# Mutating a nanobody against an inhibitor I9 domain-containing protein

The surface this nanobody covers consists of the exposed edge of a β-sheet, the helix beside it and the loop that joins them. It belongs to an inhibitor I9 domain-containing protein from Burkholderiales, and the sequence shown may be a single domain of that protein. All structures and changes in binding described here are computed, not measured.

Target sequence: MTTLTLTFNGLPGEARRALGGLLRRYRSAYFVERSSNEFAVTADEATAAELARQPHWSTRPAPAPAR

Starting nanobody: QVQLVESGGGLVQPGGSLRLSCAASGSFNSFFPNGWYRQAPGKQRELVAHIAIHGSTNYADSVKGRFTISRDNAKNTVYLQMNSLKPEDTAVYYCNEGFNVVLLDGPLSDEDTLSWGQGTQVTVSS

Computed backbone of the complex, before any changes:
């Protein structure tokens, strides 16, 4: 499993509606809302790669623990 | 539509423990991750704990270290172990079934995928 930060590139008020499609498609991914347009997402590596290719969403790695 | 039945609430002294259960029945499509929420009189409902299908958990800060959410997939049941209970934990506790998501102000508002139980009362008083 890996953790990403997922940011919606559209209007913040539309982020939850746009998330609904991802929730239905990627049922094993775990989403935690951090702000009006930003979610922490835990998923397997295959799902994380697909999320990184989603139109209207930007992704970055979640902060890793210090080495 | 899934049916949810909460149980395990009651009256307990401060410092005591309770274990809540939420049994789910219905169609197989009802196996979304479960959460526990609570509502005290005059307050808004708040997240207590949430568990994803693959076991990742999220807790409200006020209960971290004291409460543990767990799931038994064979029984379609989610549990909340509540230890070191405080008077401020007094509330009606609700489980829900919904998407694999935790939101800042409650469950996602897609009415077709959200179910709530009737709740179980937890009272912590001397």
């Amino acid at each position: 499993m890996t953790t990403l930060t997922l940011t919606f590139n559209g209007l913040p008020g539309e982020a939850r509606r746009a998330l609904g499609g991802l929730l239905r498609r990627y049922r094993s991914a775990y989403f935690v809302e951090r702000s009006s347009n930003e979610f922490a997402v835990t998923a397997d590596e295959a799902t994380a790669a697909e999320l990184a290719r989603q139109p209207h969403w930007s992704t970055r790695p979640a902060p890793a623990p210090a080495r | 539509q899934v049916q949810l039945v909460e149980s395990g609430g009651g009256l307990v002294q401060p410092g005591g423990s309770l274990r809540l259960s939420c049994a789910a029945s219905g169609s197989f499509n009802s196996f979304f991750p479960n959460g526990w929420y609570r509502q005290a009189p005059g307050k808004q409902r708040e997240l207590v704990a949430h568990i994803a299908i693959h076991g990742s958990t999220n807790y409200a800060d006020s209960v971290k270290g004291r409460f543990t959410i767990s799931r038994d997939n064979a029984k379609n049941t989610v549990y909340l172990q509540m230890n070191s209970l405080k008077p401020e934990d007094t509330a009606v506790y609700y489980c829900n079934e919904g998407f694999n998501v935790v939101l800042l102000d409650g469950p996602l508002s897609d009415e077709d995928t959200l179910s709530w139980g009737q709740g179980t009362q937890v009272t912590v008083s001397s």

Residues are numbered sequentially along each chain, not by an antibody scheme. In the starting model, the binder's CDR3 runs along the sheet edge, where its Asn100 and Val102 form backbone hydrogen bonds with target Phe31 and Glu33. Binder Phe99 and Val101 lean against the helix at target Leu23, while CDR2 gathers around target Tyr30. Each mutant is made from and compared with the baseline, the best design so far.

1. The mutant with A52Y, N100S and L104M ranks lower than the starting design. In the baseline, binder Ala52 and Asn100 touch target Tyr30, and binder Leu104 lies against target Glu33 and Ser35. The mutant cannot be placed reliably on the target, so its contacts are unknown and no single mutation can be blamed.

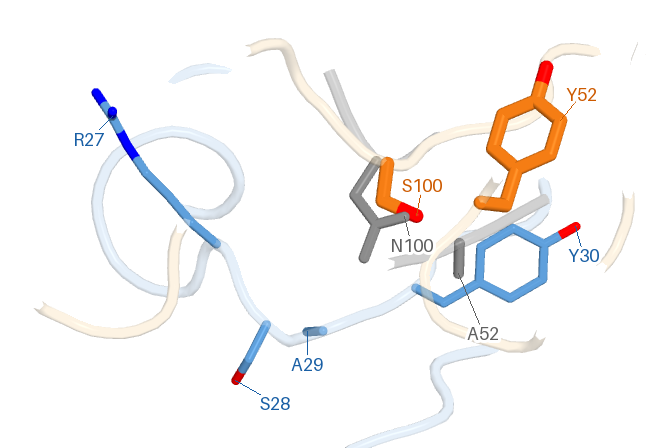
N100S and A52Y near target Arg27 to Tyr30, with old side chains in gray, new ones in orange and target residues in blue. These views use one predicted model apiece and draw its polar contacts as dashes; the text goes by what most predictions agree on, which may be fewer bonds.

2. Pairing N100S with V102A gives a poorer predicted binder. Binder Asn100 and Val102 normally pair with the target strand and rest on its Tyr30, with the valine also covering target Val32. Shorter side chains may support that pairing less well, but the mutant's position is too uncertain to confirm this.

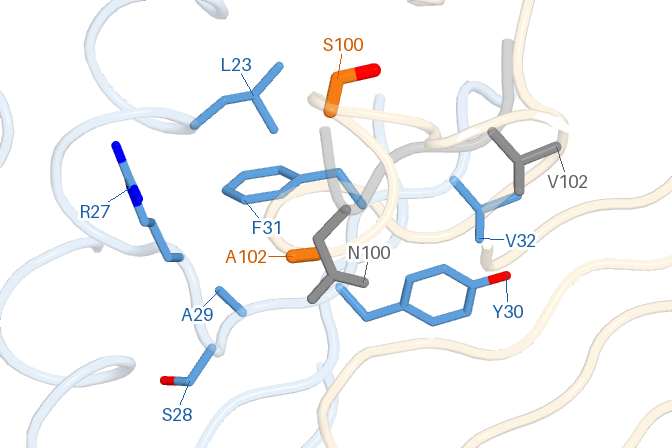
N100S and V102A laid onto the earlier pose, near target Tyr30, Phe31 and Val32.

3. With A52S and S56L, the design ranks higher. Binder Ser52 touches target Tyr30 as the alanine did, while Leu56 keeps its own Tyr30 contact and reaches target Thr42. The leucine's larger nonpolar surface is a plausible cause, although neither mutation is tested alone. Both enter the baseline.

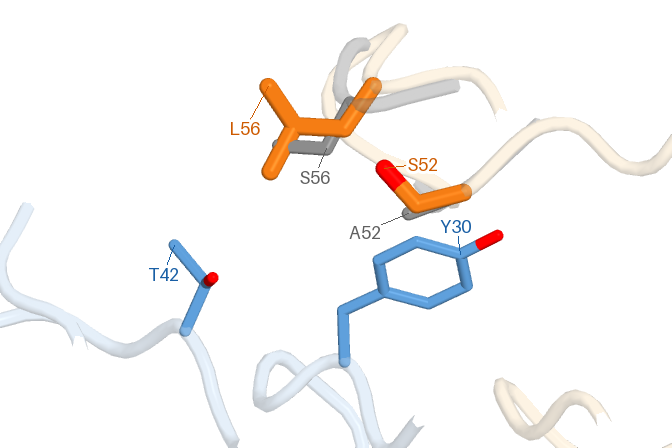
S56L and A52S with target Tyr30 and Thr42.

4. The combination of I53G and L103W ranks worse. Binder Trp103 retains the leucine's contacts with target Arg16 and Glu33 and adds Leu19, Leu23 and Phe39, but binder Gly53 loses the isoleucine's contact with target Ser28. Either that loss outweighs the new packing, or the tryptophan fits less well than its reach suggests.

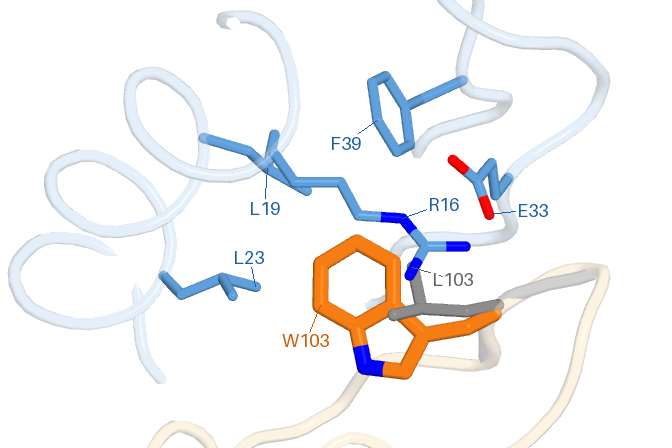
L103W among target Arg16, Leu19, Leu23, Glu33 and Phe39.

5. N58Y alone makes a better predicted binder. Binder Asn58 only grazes target Tyr30 and Val32, whereas the tyrosine settles against Val32. An aromatic ring probably covers this nonpolar side chain better than a short amide can. The mutation is carried forward.

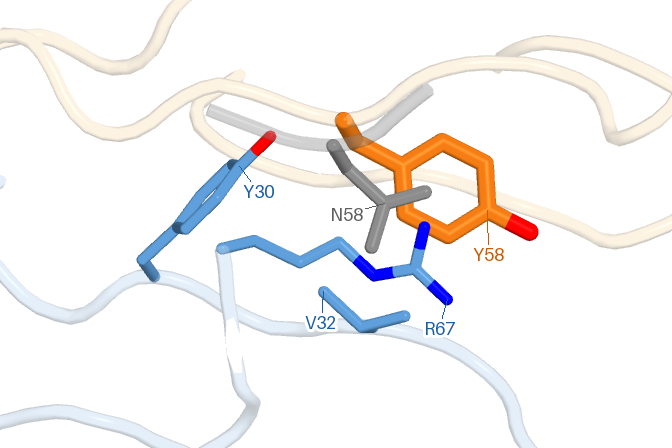
N58Y with target Tyr30, Val32 and Arg67.

6. Together, F31D, F32R and E111D rank far higher. Binder Phe31 had brushed target Arg27, but none of the new side chains contacts the target steadily. Elsewhere, a backbone hydrogen bond appears from binder Asp110 to target Arg24. An indirect effect on loop shape is possible, though the contacts do not explain so large a gain. All three mutations join the baseline.

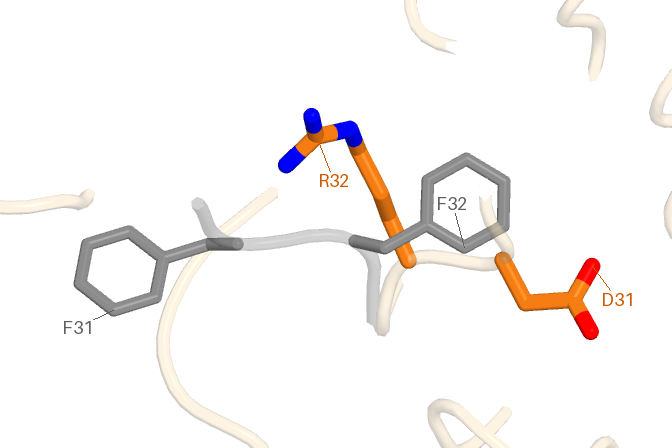
F31D and F32R, with the old binder laid onto the new pose and no target residue close enough to draw.

7. F99W yields a much poorer predicted binder. Like the phenylalanine, binder Trp99 lies against target Leu23 and Arg24. However, binder Asn100 loses its hydrogen bond to the backbone of target Ser28, Leu108 leaves target Arg16, and Asp110 loses its bond to target Arg24. The larger ring seems to be accommodated at the expense of the rest of CDR3.

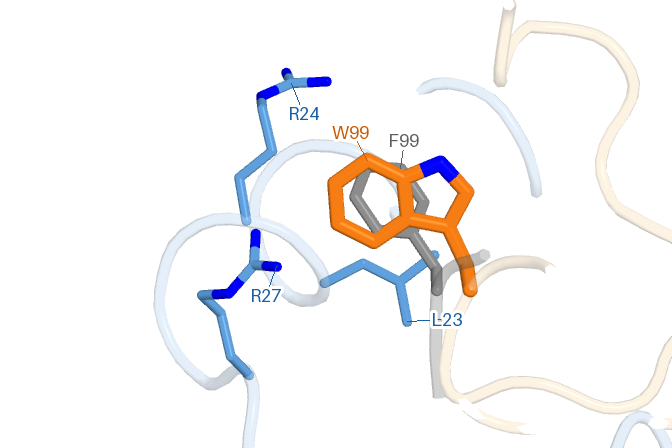
F99W with target Leu23, Arg24 and Arg27.

8. D105S leaves the ranking about the same. Binder Asp105 forms a salt bridge with target Arg16 but sits near the like charge of target Glu33. Serine hydrogen-bonds to Arg16 instead, as do the backbones of binder Gly106 and Pro107, and binder Asp110 gains a salt bridge to target Arg24. The gains and losses may cancel, and the baseline keeps Asp105.

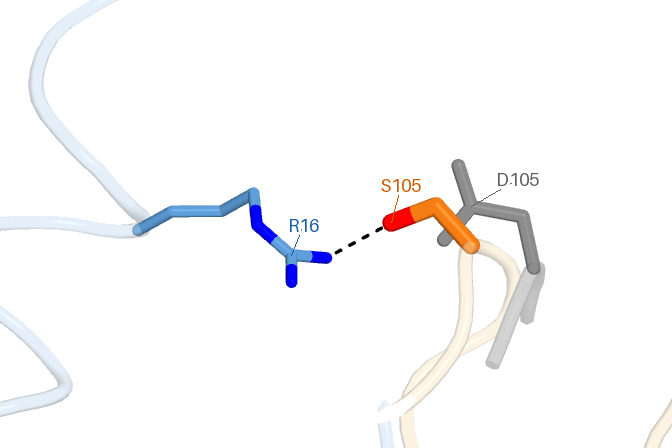
D105S with target Arg16.

9. The mutant carrying F28I, T113S and L114D ranks lower. None of these binder positions has a steady target contact before or after. Binder Leu104 gains a contact with target Ser35 while Asp110 loses its bond to target Arg24, which suggests an indirect shift in CDR3.

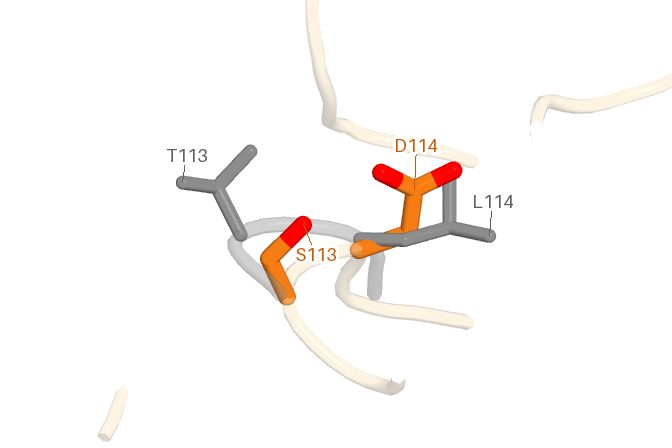
T113S and L114D, with no target residue close enough to draw.

10. V101D ranks far worse. Binder Val101 nestles against target Leu23 and Phe31, where helix meets sheet. The mutant has no dependable modelled position, but a likely reason for the result is the cost of burying a charged carboxylate among nonpolar side chains.

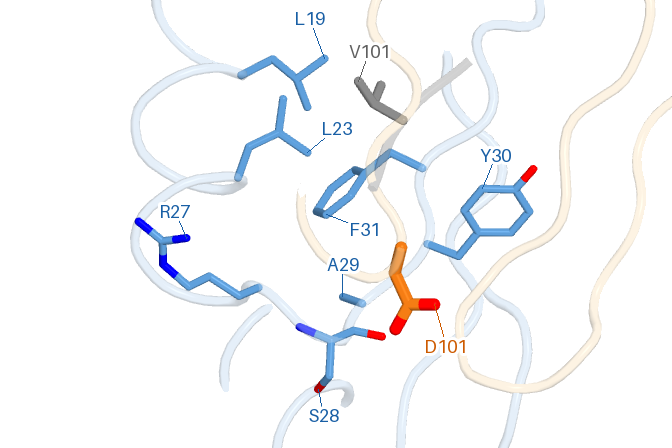
V101D laid onto the earlier pose, near target Leu19, Leu23 and Phe31.

11. With L114G, the design is a far poorer predicted binder. Neither leucine nor glycine here contacts the target steadily, yet binder Leu108 parts from target Arg16 and Asp110 loses its bond to target Arg24. Leu114 may help hold CDR3 in shape, a role that neither flexible glycine nor the earlier aspartate would fill.

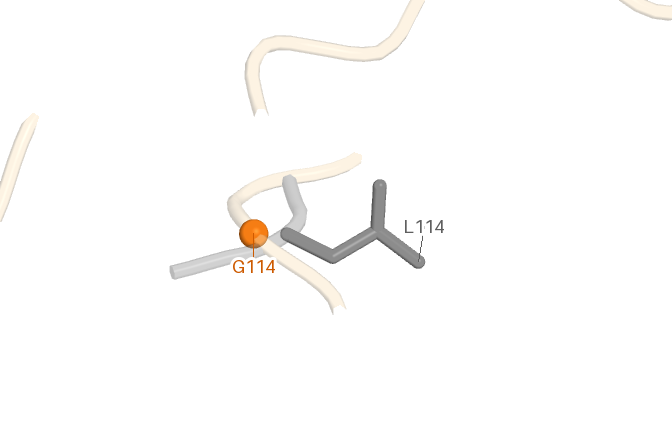
L114G, with no target residue close enough to draw.

12. Combining F99W, D105S and S109P puts the design far lower in rank. Binder Trp99 stays on target Leu23 and Arg24, Ser105 trades the salt bridge with target Arg16 for a hydrogen bond, and position 109 remains without a steady contact. Binder Asp110 again loses its bond to target Arg24. The single mutants point to the tryptophan as the likely cause.

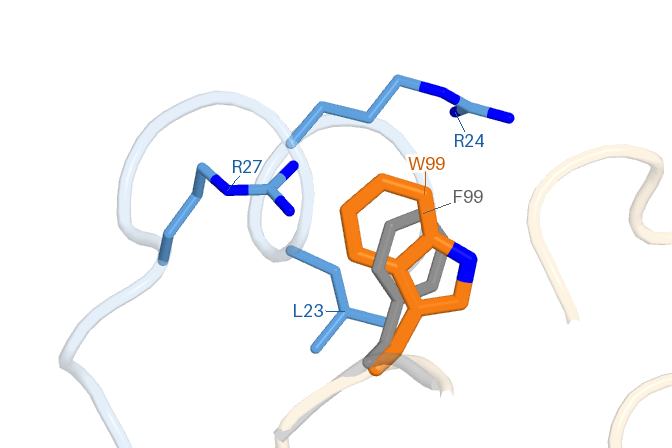
F99W in this triple mutant, with target Leu23, Arg24 and Arg27.

13. F99W with just S109P also ranks far worse. Binder Trp99 now reaches target Arg27 as well as Leu23 and Arg24, but Pro109 adds no contact and the bond from Asp110 to target Arg24 is lost. Keeping binder Asp105 does not rescue the combination.

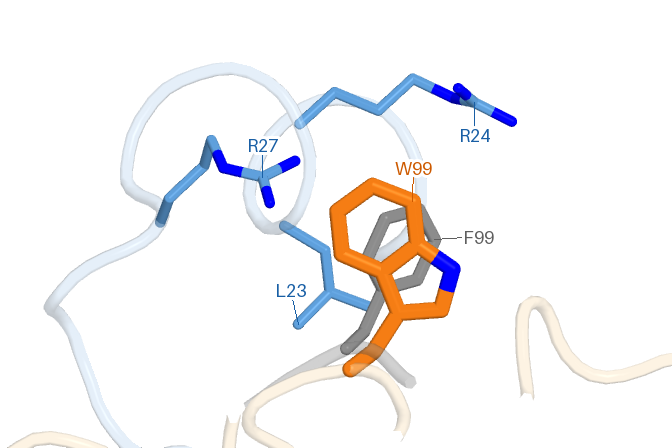
F99W in this double mutant, with target Leu23, Arg24 and Arg27.

14. N34M, F99W and S109P together give a much poorer predicted binder. Binder positions 34 and 109 have no steady target contact in either form, and Trp99 rests on target Leu23 and Arg24. As with F99W alone, binder Asn100 and Asp110 lose their hydrogen bonds to target Ser28 and Arg24, respectively.

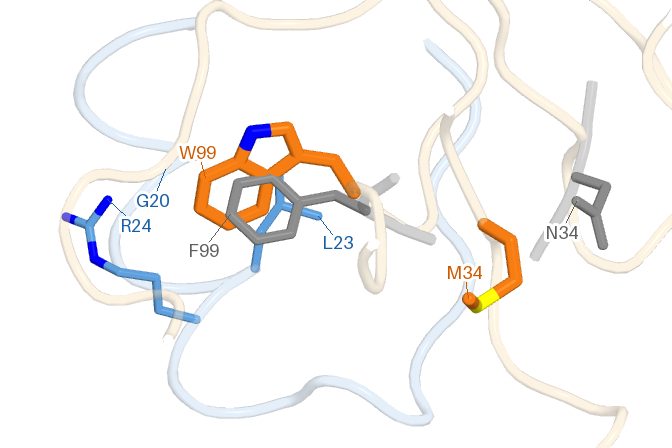
F99W and N34M with target Gly20, Leu23 and Arg24.

15. The mutant with H54Y, Y58N and D110E ranks far lower. Binder Tyr54 keeps the histidine's contacts with target Met1 and Ser28 and adds a hydrogen bond to Ser28, while Glu110 preserves the backbone bond to target Arg24. Returning to Asn58 gives up the close contact with target Val32. That reversal probably contributes, but the other mutations may also carry costs.

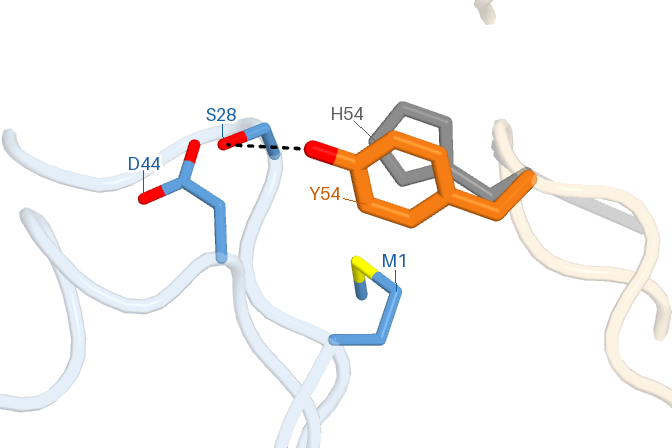
H54Y with target Met1, Ser28 and Asp44.

16. I53S ranks worse. Binder Ile53 lies against target Ser28, whereas serine only skims Arg27 and Ser28. Binder His54 also loses target Met1, although Asn100 gains a hydrogen bond to the backbone of target Arg27. Together with the earlier glycine mutant, this suggests that position 53 needs some bulk to seat CDR2.

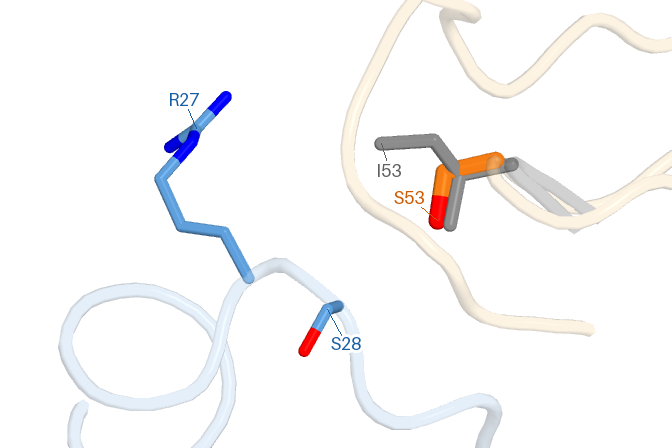
I53S with target Arg27 and Ser28.

17. H50L produces a far poorer predicted binder. Binder His50 both touches and hydrogen-bonds to target Tyr30, and leucine does neither. Binder Tyr58 also leaves target Val32, and Asn100 exchanges its bonds to the backbone of target Ser28 and Ala29 for one to Arg27. The polar ring appears to help align both CDR2 and CDR3 on the target.

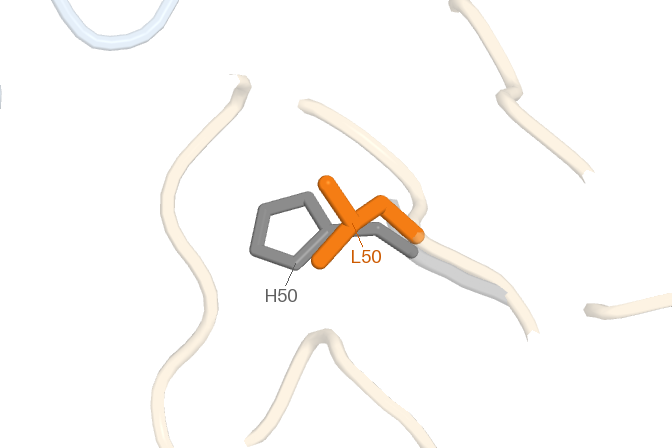
H50L, with the old binder laid onto the new pose and no target residue close enough to draw.

18. With I51V, S52Y and F99I, the design ranks much worse. Binder position 51 stays off the target, and Tyr52 adds target Ser28 to its Tyr30 contact. Binder Leu56, however, loses Tyr30, and Ile99 leaves target Arg24 and scarcely reaches Leu23. Crowding in CDR2 and poorer coverage of the helix are both plausible, and this mutant cannot separate them.

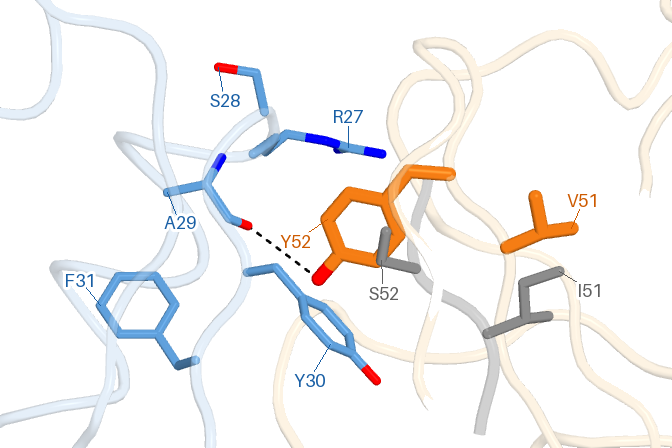
S52Y and I51V near target Arg27 to Phe31.

19. L56G, L108R and D112G together rank far lower. Binder Gly56 gives up the leucine's contacts with target Tyr30 and Thr42, and Gly112 loses a faint contact with target Arg24. Binder Arg108 brings a positive charge beside target Arg16, where leucine had rested, and the bond from Asp110 to target Arg24 disappears. Lost packing and charge repulsion may both contribute.

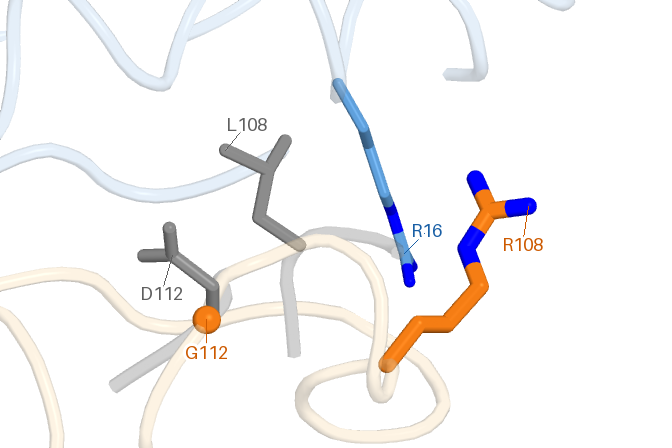
L108R and D112G with target Arg16, the old binder laid onto the new pose.

The best design overall is mutant 6, which carries F31D, F32R, A52S, S56L, N58Y and E111D. It ranks far higher than the starting nanobody, and its interface is predicted with confidence.

Final nanobody: QVQLVESGGGLVQPGGSLRLSCAASGSFNSDRPNGWYRQAPGKQRELVAHISIHGLTYYADSVKGRFTISRDNAKNTVYLQMNSLKPEDTAVYYCNEGFNVVLLDGPLSDDDTLSWGQGTQVTVSS

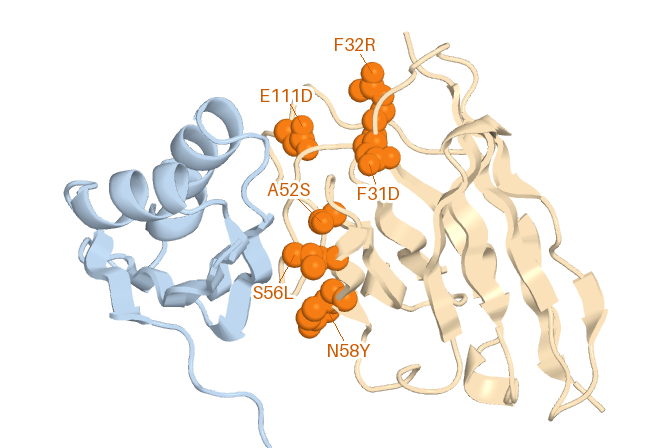
The whole final complex, with the target in pale blue, the binder in pale orange and side chains that differ from the start as orange spheres.

For this target, the predictions favor a binder whose CDR3 pairs with the sheet edge through the backbones of Asn100 and Val102, with Leu103 and Leu104 continuing along target Glu33. Facing target Leu23, they favor nonpolar valine at binder position 101 and phenylalanine at 99. Binder Leu108 and Asp110 meet the helix at target Arg16 and Arg24, and position 105 accepts either aspartate or serine.

In the binder's CDR2, they favor a hydrogen-bonding His50 and a small residue at 52 beside target Tyr30, isoleucine at 53 against target Ser28, and larger side chains such as Leu56 and Tyr58 over the face of the sheet. Away from the interface, they favor keeping binder Leu114 and adopting Asp31, Arg32 and Asp111 as a set. The clearest binder changes to avoid are tryptophan at 99, a negative charge at 101, leucine at 50, serine at 53 and glycine at 114.